Side-chain choices in a nanobody against a Rhodobacterales helix-turn-helix protein

The starting design is a 119-residue nanobody (VHH) docked against a helix-turn-helix domain-containing protein from Rhodobacterales. All structures and effects on binding here come from a model's predictions, not from measurement.

Target: MADIFESNRTYLLGDPELEVLGSREKLAQWRHRNVGPAFIRIGRRIAYHGADLNAWLNARRIDPSNEAA

Starting nanobody: QVQLVESGGGVVQPGRSLRLSCAASGFTFSEAVMGWYRQAPGKQRELVAYISSRTGITRYADSVKGRFTISRDNSKNTMYLQMNSLKPEDTAVYYCARFEIGDYYKIYWGQGTQVTVSS

Backbone model:
Amino acid sequence: MADIFESNRTYLLGDPELEVLGSREKLAQWRHRNVGPAFIRIGRRIAYHGADLNAWLNARRIDPSNEAA
Amino acid sequence: QVQLVESGGGVVQPGRSLRLSCAASGFTFSEAVMGWYRQAPGKQRELVAYISSRTGITRYADSVKGRFTISRDNSKNTMYLQMNSLKPEDTAVYYCARFEIGDYYKIYWGQGTQVTVSS
Repeated sequence: MADIFESNRTYLLGDPELEVLGSREKLAQWRHRNVGPAFIRIGRRIAYHGADLNAWLNARRIDPSNEAA
Repeated sequence: QVQLVESGGGVVQPGRSLRLSCAASGFTFSEAVMGWYRQAPGKQRELVAYISSRTGITRYADSVKGRFTISRDNSKNTMYLQMNSLKPEDTAVYYCARFEIGDYYKIYWGQGTQVTVSS
């Protein structure tokens, strides 16, 4: 297990495991602004595939030890 | 400054238990997602377990499910890993980690504590 989310799992909006990313409000703001992880609309429900969540996180990852002091 | 200090590592026989502690400072501990990683010689660092902030959701690597328990005490700014039924394959340096997810994804690491399981 190298990543926060299970790559082959689909998470529904409201699943407690998504709290790691932030609040439901933050996720909604990201979707509205098209800046968050890729998502899937299933009727009126929102889903996230674990591989997409992990890819989004890794693309934004920085090493805090390399930040200017 | 984020500081994470691990303790509780040591040398034990197979089947025994150890409890690791991670003392945290420099951030609001109660709002942070925290985890334990480990790195065995010649292997990549792997996520062992994490615990979410407010709901206390936990997730474990398959190799440790049923044997390890992650917990937190927000009043002491401390995270724990209870490791029962230890096996030689659990031998590794164990690192406390704090996840910061926002505009960027950052993982802050402690110095590590050695756990050695051998007869």

Numbering runs sequentially along each chain, not by an antibody scheme. The binder's CDR2 gathers hydrogen bonds around Glu19 on a target helix. CDR3 touches target Ile4, Val20, Leu21 and Leu57, and pairs backbone to backbone with target Arg60 and Ile62. Each trial is made from, and compared with, the best design so far, called the parent.

1. p.Tyr50Met in CDR2 is predicted to be tolerated, with no real gain, so the parent stays. Methionine still touches target Ile4 and Val20 but loses tyrosine's hydrogen bond to the Ile4 backbone. This suggests the bond is dispensable if the packing survives.

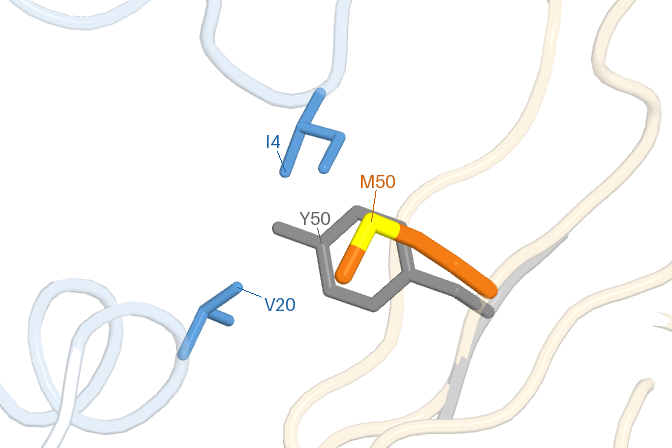
Binder p.Tyr50Met beside target Ile4 and Val20, with the old side chain gray, the new one orange and target residues blue. In every panel, a dashed line is a polar contact in that particular model; some don't hold up in repeat predictions, and the text doesn't count them.

2. p.Phe99Tyr in CDR3 is expected to hurt. Either ring rests on target Ile4. Elsewhere, the binder's framework gains contact with target Met1, while binder Ser53 loses its hydrogen bond to target Glu19. The added hydroxyl may be unwelcome in nonpolar surroundings.

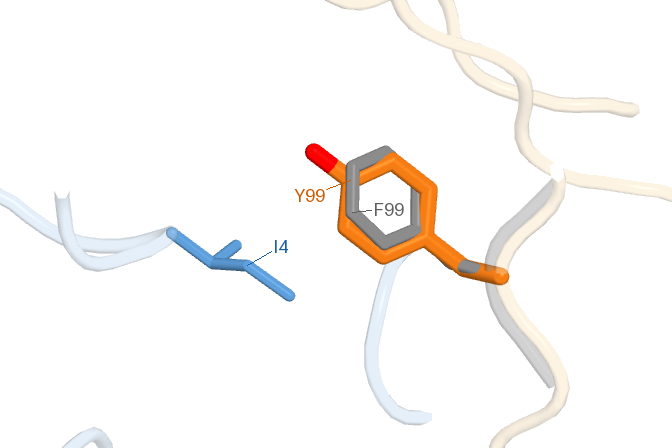
Binder p.Phe99Tyr beside target Ile4.

3. With p.Ile101Leu and p.Ile107Val in CDR3, the modelled interface deteriorates sharply. In the parent, Ile101 nestles against target Val20, Leu21 and Leu57, and binder Ile107 meets target Arg61. The variant cannot be placed reliably, so its contacts are unknown and neither mutation can be singled out.

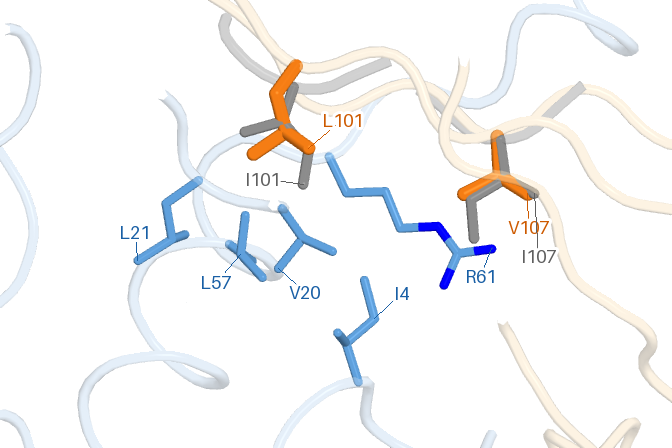
Binder p.Ile101Leu and p.Ile107Val with target Ile4, Val20, Leu21, Leu57 and Arg61.

4. Combining p.Tyr50Ile in CDR2 with p.Gly102Gln in CDR3 makes the nanobody less likely to bind, by the model. The parent's Tyr50 engages target Ile4 and Val20, while its Gly102 grazes target Lys26, Trp30, Trp56 and Arg60. Lost packing or crowding by glutamine could be responsible, but the new arrangement is too uncertain to tell.

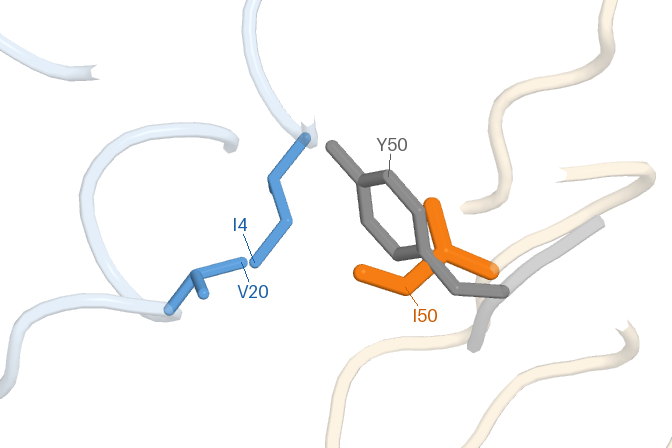
Binder p.Tyr50Ile with target Ile4 and Val20.

5. p.Ile101Tyr is predicted to be very damaging. The model finds no convincing way to dock this variant. A large ring with a polar tip probably fits poorly where isoleucine meets the target's aliphatic Val20, Leu21 and Leu57.

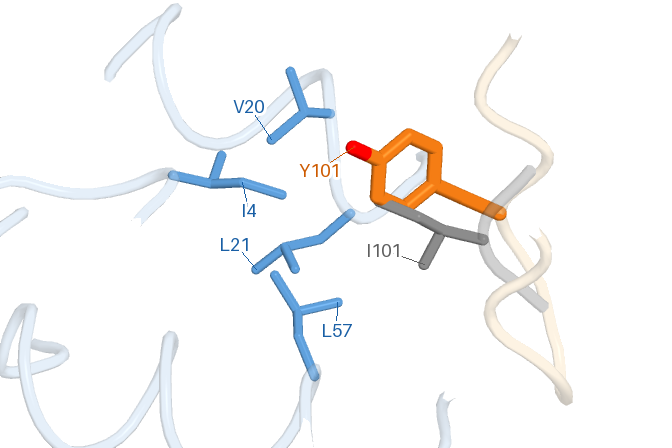
Binder p.Ile101Tyr among target Ile4, Val20, Leu21 and Leu57.

6. The CDR3 mutation p.Tyr108Val is expected to hurt. The parent's tyrosine lies against target Pro64, and aromatic rings often pair well with proline. Valine may be too short to do the same, though the variant's placement is uncertain.

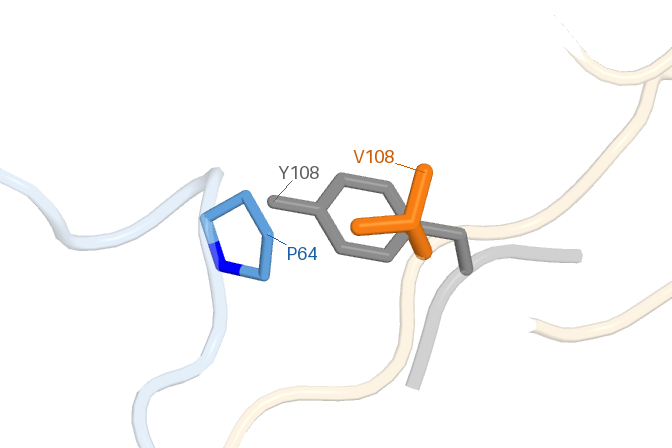
Binder p.Tyr108Val beside target Pro64.

7. With p.Tyr105Phe in CDR3, the modelled interface improves, and this becomes the parent. Phenylalanine keeps the packing against target Ile4, Leu57 and Arg61 and the backbone pairing with Arg60 and Ile62. Binder Ile101 gains a backbone hydrogen bond to target Lys26, while binder Lys106 loses its salt bridge to target Glu67. Removing the hydroxyl plausibly makes the ring easier to bury.

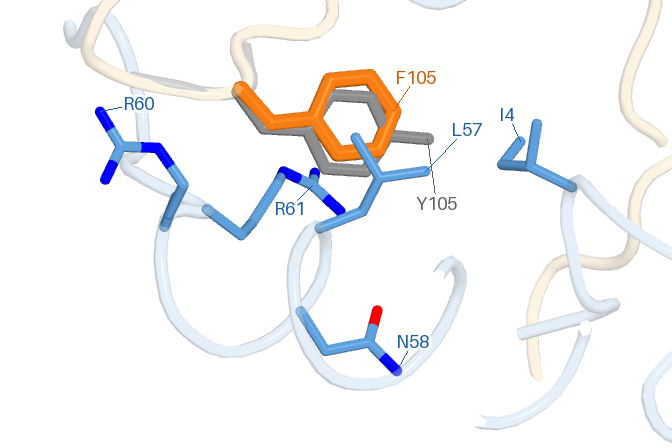
Binder p.Tyr105Phe among target Ile4, Leu57, Arg60 and Arg61.

8. Together, p.Arg59Phe in CDR2 and p.Ile101Thr in CDR3 are predicted to be severely damaging. The parent's Arg59 donates a hydrogen bond to the backbone of target Asp3, which a phenylalanine side chain cannot do, and threonine brings a hydroxyl to a hydrophobic patch. Either could matter, and there is no dependable structure of the variant to consult.

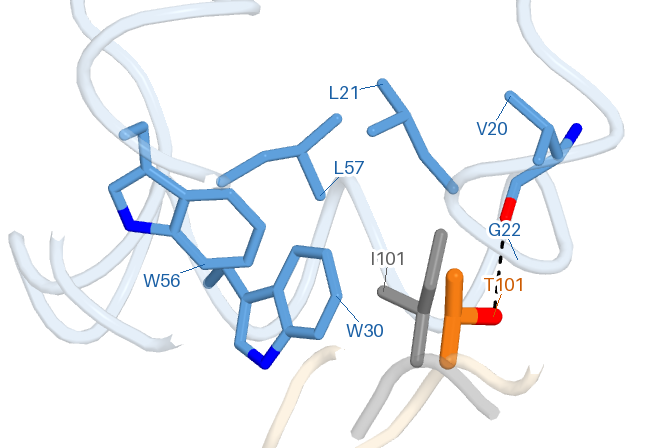
Binder p.Ile101Thr near target Val20, Leu21, Trp30, Trp56 and Leu57.

9. p.Tyr50His in CDR2 plus p.Tyr104His in CDR3 leaves the design far less likely to bind, by the model. Binder His104 still touches target Ile62. Binder His50 keeps the hydrogen bond to the target's Ile4 backbone but stops packing against Ile4 and Val20. As in trial 1, packing seems to count for more than that bond, although the second mutation clouds the comparison.

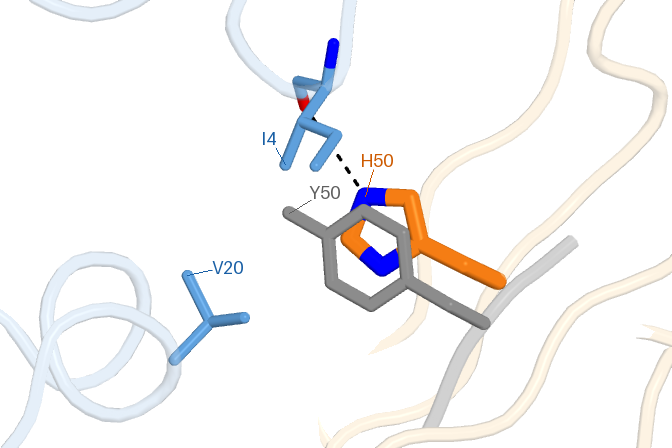
Binder p.Tyr50His beside target Ile4 and Val20.

10. The CDR2 pair p.Ser52Thr and p.Gly56Leu is predicted to be advantageous, and both are carried forward. Threonine retains serine's hydrogen bond to target Glu19 and adds packing against it. Leucine just brushes Glu19, where glycine had no consistent contact. New hydrogen bonds link the binder's Ser53 backbone to target Glu19 and binder Thr55 to the target's Pro16 backbone. The loop may be better seated, through either mutation or both.

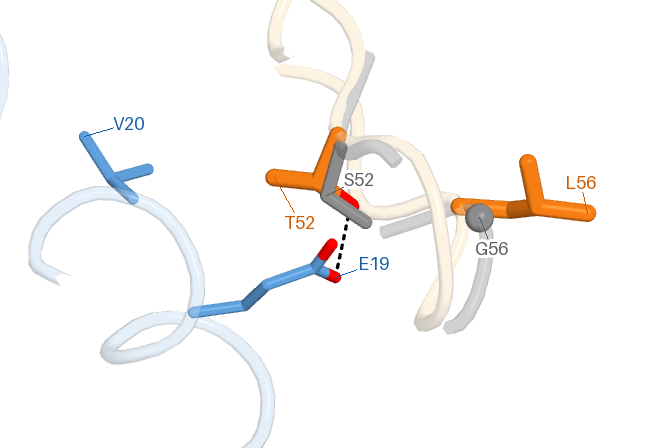
Binder p.Ser52Thr and p.Gly56Leu with target Glu19 and Val20.

11. p.Phe105Asp is expected to hurt badly. It replaces the ring lying against target Ile4, Leu57 and Arg61 with a short carboxylate, and the model no longer settles on a binding mode. Lost nonpolar surface and the cost of burying charge probably outweigh any attraction to the nearby target arginines.

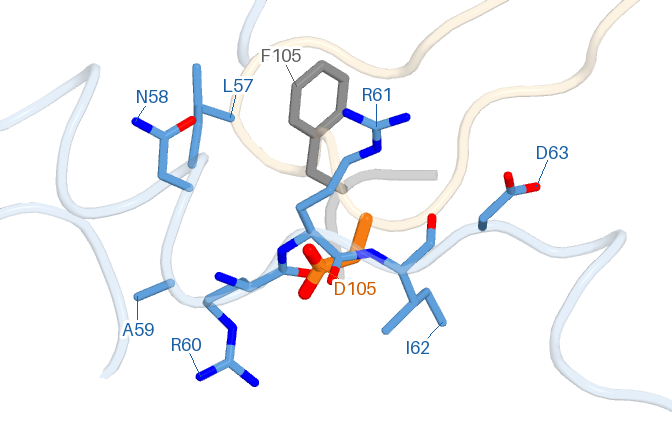
Binder p.Phe105Asp, overlaid on the parent's pose, with target Leu57 through Asp63.

12. With p.Ile57Leu in CDR2 and p.Tyr108Phe in CDR3, the modelled interface deteriorates. The leucine still meets target Pro16 and Glu17, and the phenylalanine still meets target Pro64, so direct contacts explain little. Binder Thr55 does lose its hydrogen bond to target Pro16 and its packing against Glu19, perhaps reflecting a shifted loop.

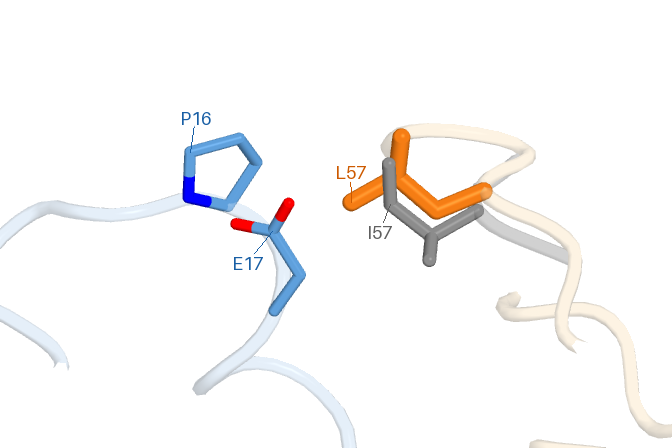
Binder p.Ile57Leu beside target Pro16 and Glu17.

13. p.Ile57Arg with p.Gly102Ala is predicted to be damaging. Arginine keeps the contacts with target Pro16 and Glu17 and adds a salt bridge to Glu17. Alanine, like glycine, only skims target Lys26, Trp30 and Trp56. However, binder Asp103 loses its backbone hydrogen bond to target Arg60. The cause is unresolved, but a new salt bridge is evidently no guarantee of improvement.

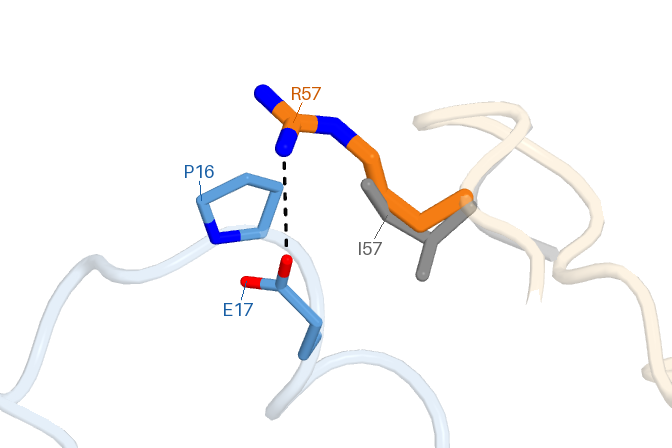
Binder p.Ile57Arg beside target Pro16 and Glu17.

14. Pairing p.Ser53Ala in CDR2 with p.Ile101Val in CDR3 is expected to help, and both join the parent. Alanine gives up the side-chain hydrogen bond to target Glu19 but keeps the backbone one. Valine trades contact with target Val20 for Leu21 and Trp56, retaining Leu57 and the backbone bond to Lys26, while binder Val33 picks up target Val20. The smaller side chain may settle better, but its contribution is not isolated.

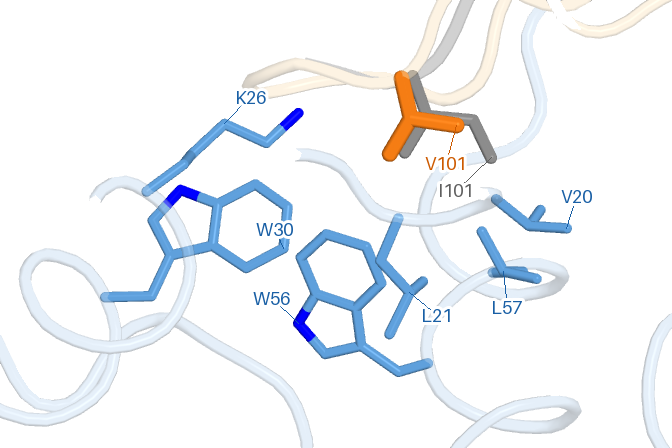
Binder p.Ile101Val among target Val20, Leu21, Lys26, Trp56 and Leu57.

15. On its own, p.Tyr50Ile makes binding less likely, by the model. Isoleucine touches target Ile4 but loses both the hydrogen bond to its backbone and the contact with target Val20. Since methionine reached both residues and was tolerated in an earlier parent, insufficient reach is a reasonable explanation.

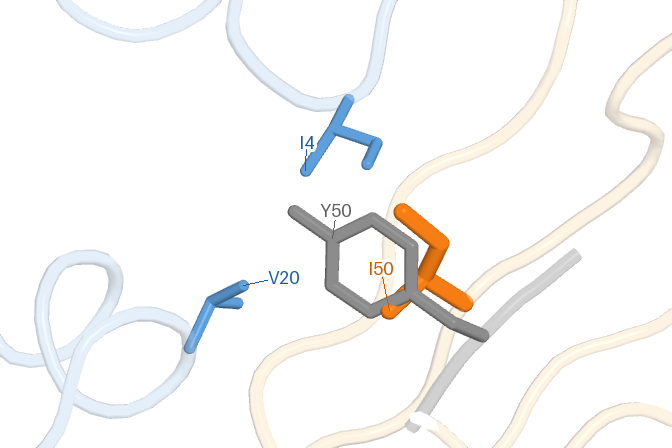
Binder p.Tyr50Ile beside target Ile4 and Val20.

16. With p.Thr55Ser and p.Ile57Thr in CDR2, the modelled interface is about as good as before, and the parent is retained. Serine preserves the hydrogen bonds to target Pro16 and Glu19 but no longer packs against Glu19, which binder Arg54 now does. Binder Thr57 keeps target Glu17 and releases Pro16. The intact hydrogen bonds may be why this trimming is tolerated.

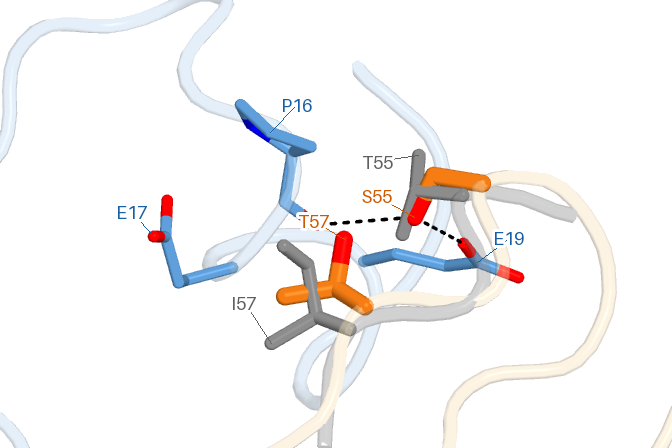
Binder p.Thr55Ser and p.Ile57Thr with target Pro16, Glu17 and Glu19.

The best design comes from trial 14 and carries p.Ser52Thr, p.Ser53Ala, p.Gly56Leu, p.Ile101Val and p.Tyr105Phe. Its interface is confidently predicted, and by the model it is far more likely to bind than the starting nanobody.

Final nanobody: QVQLVESGGGVVQPGRSLRLSCAASGFTFSEAVMGWYRQAPGKQRELVAYITARTLITRYADSVKGRFTISRDNSKNTMYLQMNSLKPEDTAVYYCARFEVGDYFKIYWGQGTQVTVSS

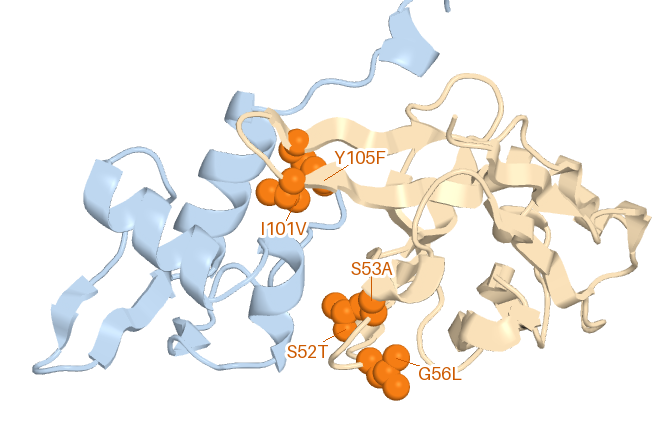
The whole final complex, with the target pale blue, the binder pale orange and side chains that differ from the start as orange spheres.

Against this target, the predictions favor closely fitted hydrophobic side chains alongside a hydrogen-bonding CDR2. Binder position 105 does best with phenylalanine against target Ile4, Leu57 and Arg61, its backbone paired with Arg60 and Ile62. Binder position 101 suits a compact, branched, nonpolar residue, valine or isoleucine. Binder position 50 appears to need packing against both target Ile4 and Val20, which tyrosine and methionine supply. Around target Glu19, the favored designs keep small hydroxyl side chains at binder positions 52 and 55, while 53 can contribute through its backbone alone.

On the binder, the predictions argue against aspartate at 105, a bulky ring at 101, an added hydroxyl at 99, and short branched replacements for the tyrosines at 50 and 108. Mutations tested only in pairs, including those at 52, 53 and 56 and the valine at 101, are best copied together with their partners.